Tuning a minibinder against an Actinomycetes polyketide cyclase family protein

A methionine sits beside a proline on a loop of the target, a polyketide cyclase/dehydrase/lipid transport protein from Actinomycetes. The pair offers a nonpolar patch, flanked by other loops and a helix bearing charged side chains. We follow a 90-residue minibinder as it is mutated against this site. Nothing here is measured in an experiment: all structures and binding effects are computational predictions.

Target sequence: MTRDSRHISVTIERPAADVYTYAADPSNLPQWAAGLANSAVEFDDGEWVAESPMGRVRVSFARRNDFGVLDHTVTLPSGESVFNPLRVISYGDSCEVVFTVRRRPSMTEAEFDSDADAVSRDLASLKRRCEAH

Starting binder: SADLFGPLTAERVARMTVEDLQEIAERFLSFNLKHTTDPENLARLRRLRREFDAQPPTRESVKAILRALADFYRENGYMIFFRYLKRLVN

Backbone model:
């Protein structure tokens, strides 16, 4: 019961390849992902890293691919990590971007709703960034 | 460091000293004051900084600051830090 998922999506009026290329660059995450806002994501000693109040946060993306897979893991210094399924799905000359939010067993419904809302805002920002050129 | 920000269990949280909680609060406040540009959020963080600095620390007073920081993160969509702080103060 408490293991629900929400698939939150946005339509972006740009080709899937363009959206994928922008979003696949971890240095662009601070431009649209609120969780990394005000932090630079930089490549340091073989890994993508953002500074945080807890220290170094690692960001790991799925390997570059032709299937629209942008799944990524964010790992805190504590070792706690979050896996974020993210897909770019071609739809003619546009695309649909889908982010899957999973409810953790310890989350209340209100907390899960807050996660989903944050993702919805992030996808809206991604859309604005990609469509603005 | 690994000592301060290692994995959280209920047992570890129970063992944290006031000094540990103070250092966590200090790191979160300092980081957000340095990196926040939104005026409303910045004013809120400055109020928290003044409150944090104004009183001798007790476990309860430091936890109140940490709860306010957790609320700040939840309201701004920084859910991973919200969840960390929530476990710390429960």
């Amino acid at each position: 019961m408490t293991r629900d998922s929400r698939h939150i999506s946005v339509t972006i009026e740009r080709p899937a390849a363009d959206v994928y290329t922008y979003a696949a660059d971890p240095s662009n995450l601070p431009q649209w992902a609120a969780g990394l806002a005000n932090s630079a994501v930089e490549f340091d000693d073989g890994e993508w890293v953002a500074e945080s109040p807890m220290g170094r946060v690692r960001v790991s993306f799925a390997r570059r691919n032709d299937f629209g897979v942008l799944d990524h893991t964010v790992t805190l210094p504590s070792g706690e990590s979050v896996f974020n399924p993210l897909r770019v799905i071609s739809y003619g000359d546009s695309c649909e971007v889908v982010f899957t939010v999973r409810r953790r067993p310890s989350m209340t419904e209100a907390e899960f709703d807050s996660d989903a809302d944050a993702v919805s805002r992030d996808l809206a920002s991604l859309k604005r960034r990609c469509e603005a050129h | 460091s690994a000592d301060l920000f290692g994995p959280l269990t209920a047992e570890r949280v129970a063992r944290m000293t006031v000094e540990d909680l103070q250092e966590i609060a200090e790191r979160f406040l300092s980081f957000n004051l340095k990196h926040t540009t939104d005026p409303e959020n910045l004013a809120r963080l400055r109020r928290l900084r003044r409150e944090f600095d104004a009183q001798p620390p007790t476990r309860e007073s430091v936890k109140a600051i940490l709860r306010a920081l957790a609320d700040f993160y939840r309201e701004n969509g920084y859910m991973i830090f919200f969840r960390y702080l929530k476990r710390l103060v429960n």

At the outset, the binder's F5, F28, F31, F81 and Y84 gather around the target's E51 to M54 stretch, while its R83, K86 and R87 form salt bridges with the target's D115, E111 and E80, respectively. Each mutant is compared with the parent sequence, meaning the best design so far.

Consider F28M/R74T/R83L, which is predicted to leave binding about where it is. The binder's M28 lies against the target's P53 and M54 as the phenylalanine did, and T74 adds a backbone hydrogen bond to target S114. L83 still touches target M107 but gives up the salt bridge to D115. Gains and losses may cancel, and the parent sequence stays.

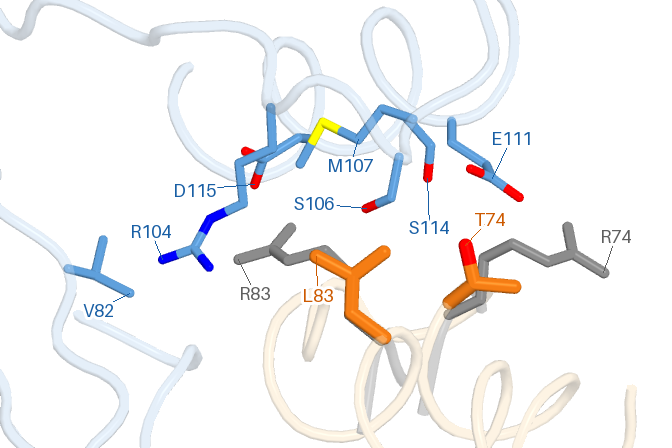
R83L and R74T near the target's M107, S114 and D115, with old side chains gray, new ones orange and target residues blue. The close-ups each come from a single predicted structure, whose polar contacts are dashed; some don't hold up in repeat predictions, and the text doesn't count them.

Judged against the parent sequence, the Y84W/R87Q mutant has a firmer predicted hold on the target. In the binder's fifth helix, W84 takes over the contact with target M54, and Q87 replaces the salt bridge to target E80 with a hydrogen bond. The broader indole ring may cover the methionine better, though the two effects are not separated. Both mutations are carried forward.

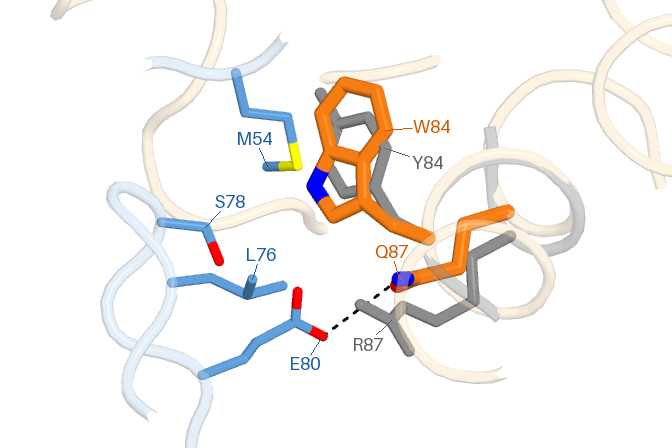
Y84W and R87Q with the target's M54, L76, S78 and E80.

Following F31W, the modelled complex is more stable. This residue in the binder's second helix rests on the target's E51, S52 and P53 both before and after. With the partners unchanged, the gain probably comes from fuller coverage, since proline stacks well against a large aromatic face. W31 joins the parent sequence.

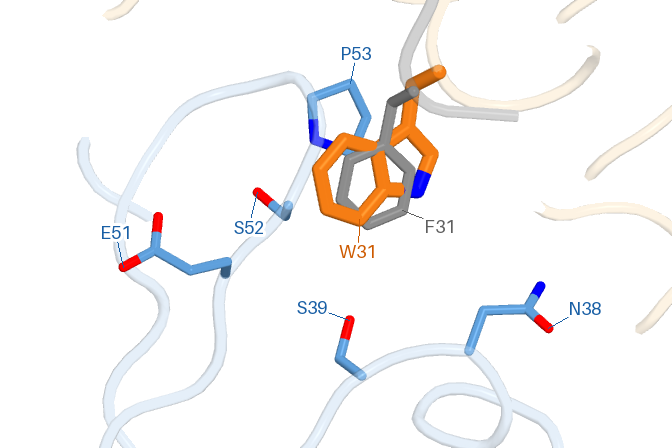
F31W beside the target's E51, S52 and P53.

F28S/W84Y yields a binder expected to grip the target less firmly than the parent sequence does. The small S28 hardly reaches the target's P53 and M54, while Y84 keeps target M54 but exchanges L76 for S78. Both mutations remove nonpolar surface around the methionine, a likely reason for the decline, and neither is kept.

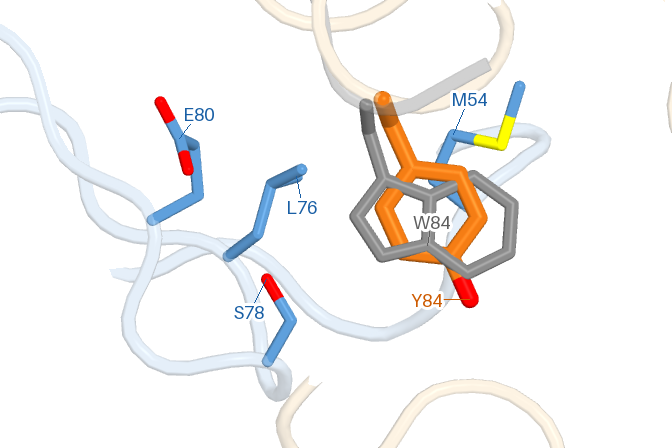
W84Y with the target's M54, L76 and S78.

For the binder carrying F72L, computed association with the target is on par with the parent sequence. Neither side chain at this fourth-helix position makes lasting contact with the target, and the binder's F81 loses touch with target V57 at no evident cost. F72 stays.

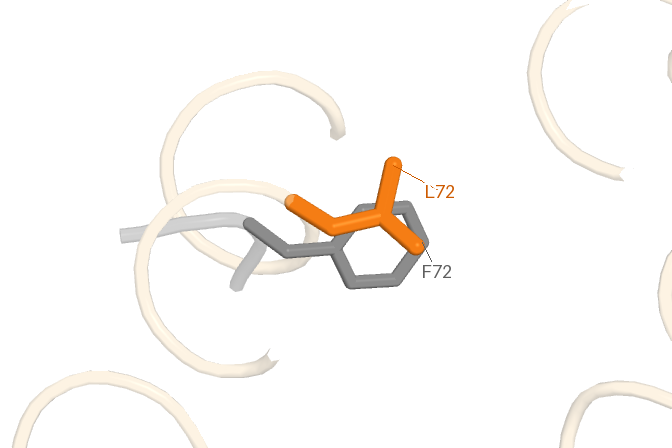
F72L, with no target residue near enough to draw.

Consider E75D, which tends to leave predicted binding alone. Both acids only graze the target's R121 from the fourth helix, so shortening the side chain seems to disturb little. The parent sequence is unchanged.

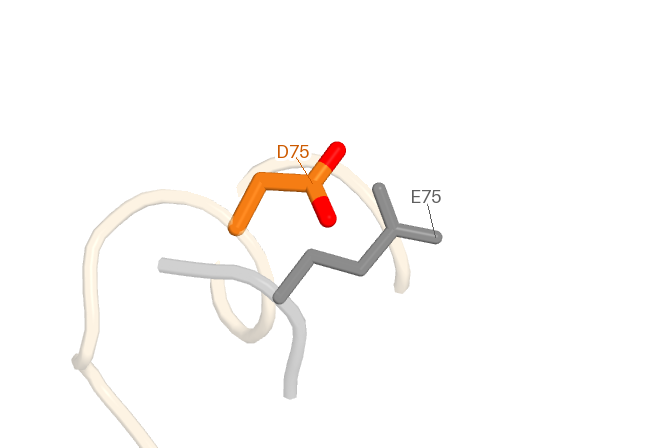
E75D, with no target residue within drawing range.

Judged against the parent sequence, the F5L/Y73R/R83S mutant's predicted hold is far looser. In the parent, F5 rests on target M54 and shares a backbone hydrogen bond with target S78, Y73 brushes target P53, and R83 lies against the like-charged target R104. The mutant cannot be placed reliably on the target, so there are no new contacts to show which mutation does the harm. All are discarded.

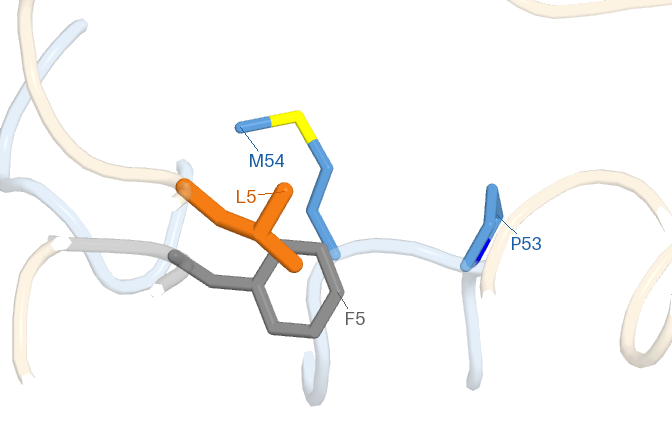
F5L near the target's P53 and M54.

Following P7H/W31Q/N76I, the complex is predicted to be much less stable. The binder's Q31 retains target P53 but lets go of E51 and S52. Position 7 only skims target S78 either way, and I76 loses the asparagine's faint contact with target A34 and R121. Removing the indole is the likeliest cause, although it is not isolated here. The parent sequence stands.

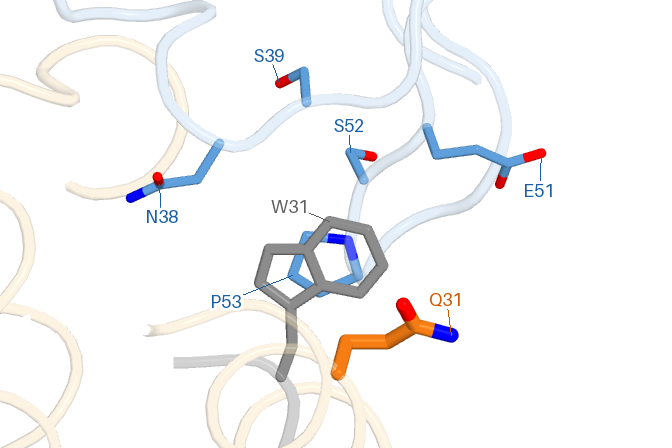
W31Q with the target's E51, S52 and P53.

R74K/F81I yields a binder with a weaker modelled grip than the parent sequence. The binder's F81 spans the target's S52, M54, V57 and L76, whereas I81 reaches only M54. K74 also loses the arginine's hydrogen bond to target S114. A short, branched side chain probably cannot fill the space that the ring occupies, but either mutation could contribute, and both are dropped.

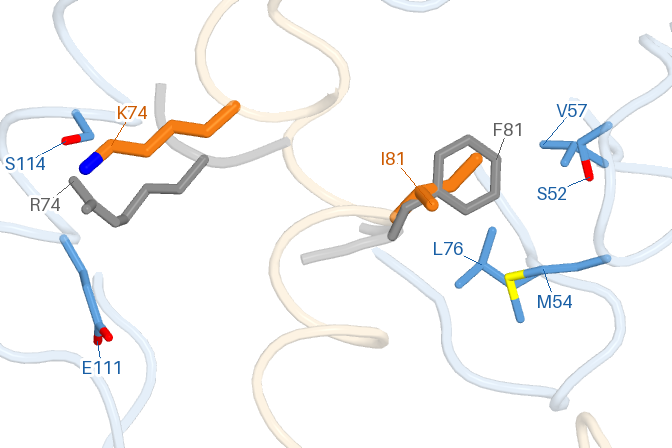
F81I and R74K among the target's S52, M54, V57, L76 and S114.

For the binder carrying E75Q, predicted association roughly matches the parent sequence. Glutamine stays at the fringe of target R121, as glutamate does, which suggests that the negative charge here contributes little. The mutation is not adopted.

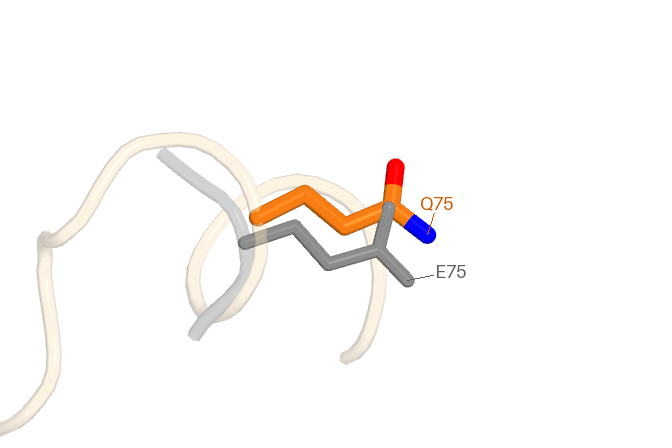
E75Q, with no target residue close enough to appear.

Consider W31I/F81M/F82N, which is predicted to worsen binding greatly. It strips the binder of the rings that meet the target's E51 to P53 stretch, the patch around M54 and L76, and E111. No trustworthy bound arrangement emerges, so lost aromatic packing is only an inference from the parent's contacts. None of these mutations is kept.

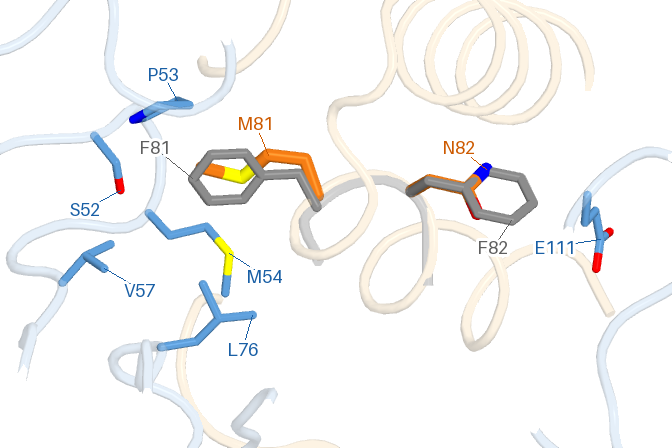
F81M and F82N, with the mutant laid onto the earlier design's pose near the target's P53, M54, L76 and E111.

Judged against the parent sequence, the F5L/R74V/R83I mutant's computed hold is neither firmer nor looser. L5 still meets target M54, though without the backbone bond to S78. V74 trades a hydrogen bond to target S114 for packing against S114 and D115, and I83 touches target R104 without the charge repulsion. The parent sequence stays. This tolerance hints that the earlier F5L/Y73R/R83S result owes more to Y73R, or to serine in particular at 83, than to F5L.

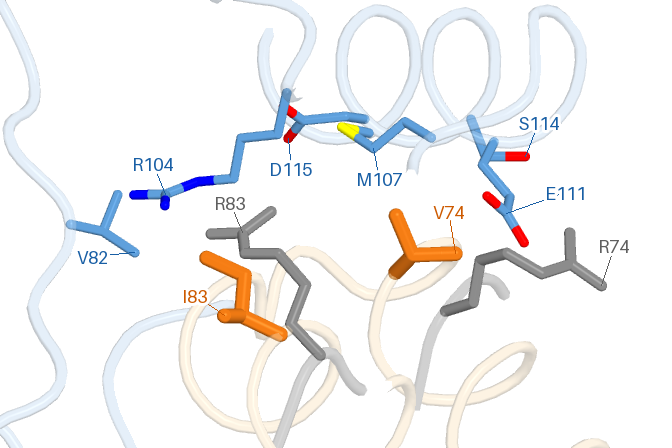
R74V and R83I near the target's R104, S114 and D115.

Following W31M, the modelled complex is far less stable. The binder's M31 touches the target's S52 and P53 but misses E51, and binder Y78 loses its hydrogen bond to target N38. Because this mutation comes alone, it gives a clean lesson: being nonpolar is apparently not enough at 31, where a broad, rigid ring seems to matter. W31 is retained.

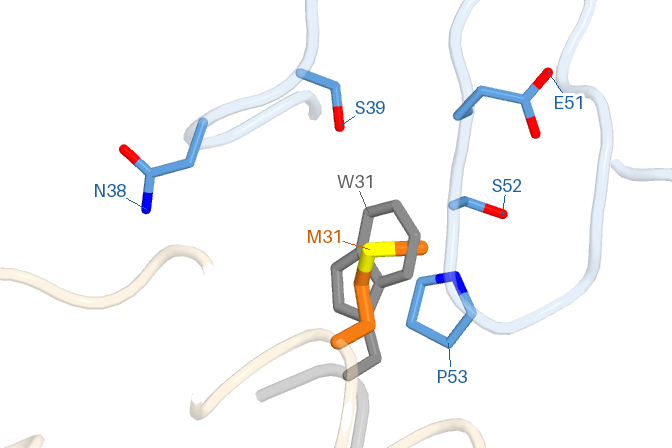
W31M beside the target's N38, E51, S52 and P53.

F28Y yields a binder predicted to grip less firmly than the parent sequence. The ring still lies on the target's P53 and M54, but binder W84 loses target L76, and binder Q87 loses its hydrogen bond to target E80. The added hydroxyl may shift the fit enough to loosen the fifth helix from the target. F28 stays.

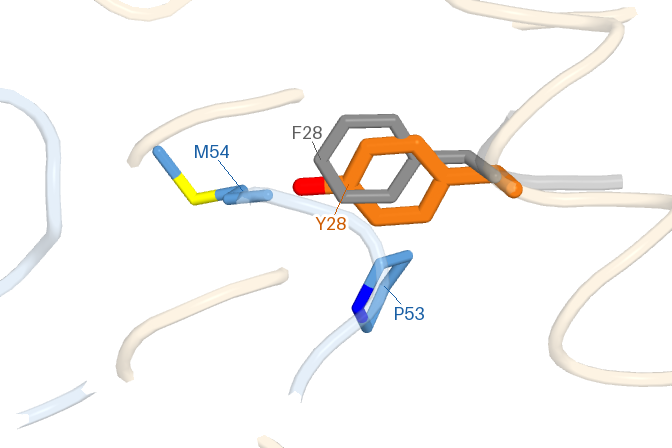
F28Y against the target's P53 and M54.

For the binder carrying F28W/Y78F, computed association is strongly disfavored relative to the parent sequence. W28 keeps the contacts with target P53 and M54. In the loop before the fifth helix, F78 still touches target G35 but lacks the tyrosine's hydrogen bonds to target N38 and the A34 backbone. Crowding at 28, lost polar anchoring at 78, or both could be responsible. The pair is discarded.

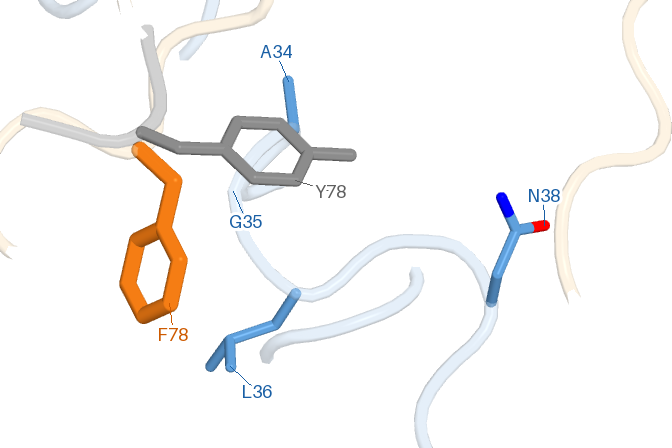
Y78F near the target's A34, G35 and N38.

Consider A2E/E75D/Y78N, which is predicted to improve binding. The binder's N78 rests on target G35 and hydrogen bonds to its backbone, replacing the tyrosine's bonds to A34 and N38. Nearby, binder M79 gains target S114, and binder F81 exchanges target V57 for P53. Position 2 makes no lasting contact, and E75D was neutral alone, so a compact polar residue at 78 is the plausible but unproven source of the gain. All three mutations enter the parent sequence.

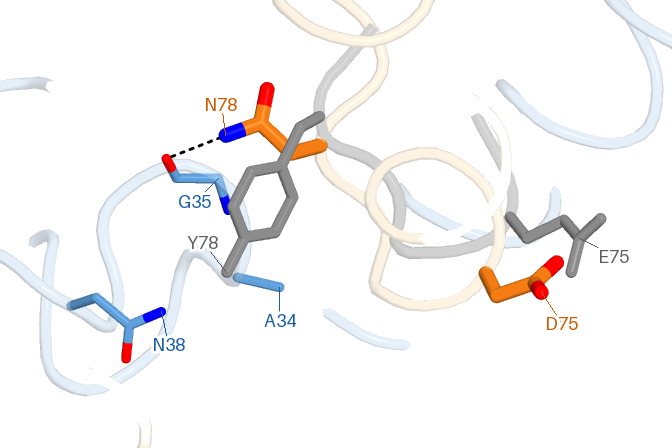
Y78N and E75D, with the target's A34, G35 and N38.

Following F82Y, the complex is predicted to be about equally stable. The binder's F82 leans on target E111, whereas Y82 scarcely reaches it, suggesting that this contact carries little weight. F82 stays.

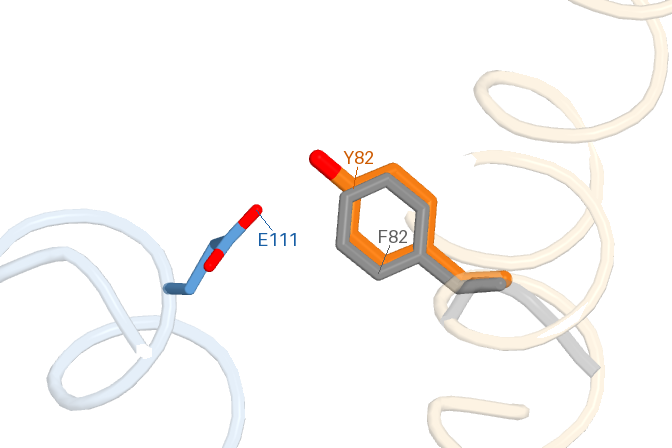
F82Y beside the target's E111.

The best design overall is A2E/F31W/E75D/Y78N/Y84W/R87Q. It is predicted to bind far better than the starting binder, and its interface is modelled with confidence.

Final binder: SEDLFGPLTAERVARMTVEDLQEIAERFLSWNLKHTTDPENLARLRRLRREFDAQPPTRESVKAILRALADFYRDNGNMIFFRWLKQLVN

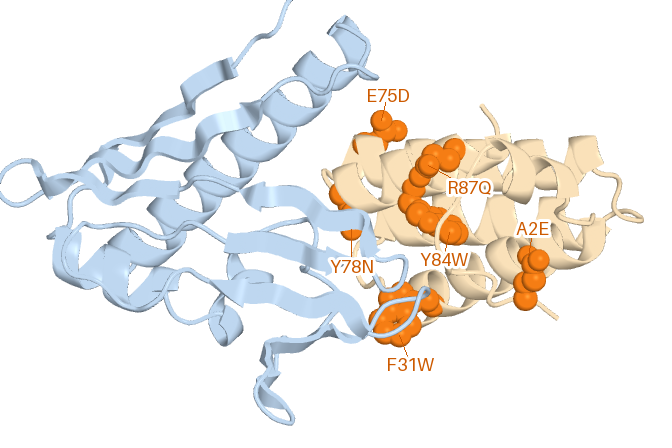
The whole final complex, with the target pale blue, the binder pale orange and side chains that differ from the start as orange spheres.

The predictions favor a binder that surrounds the target's P53 and M54 with well-fitted aromatic rings. Tryptophan at binder position 31 has the clearest support, joined by phenylalanine at 28 and, on the evidence of combined mutations, phenylalanine at 81 and tryptophan at 84. Around that core, they favor hydrogen-bonding side chains, with asparagine at 78 facing the target's G35 backbone and glutamine at 87 facing its E80. Binder positions 72, 75 and 82 accept the conservative changes tried, and the arginines at 74 and 83 appear replaceable in some combinations. The changes to avoid, by these predictions, are a nonaromatic residue at 31 and an added hydroxyl at 28. The combined mutants also caution against serine or tryptophan at 28, losing the ring at 81, removing hydrogen bonding at 78 and, less certainly, placing arginine at 73.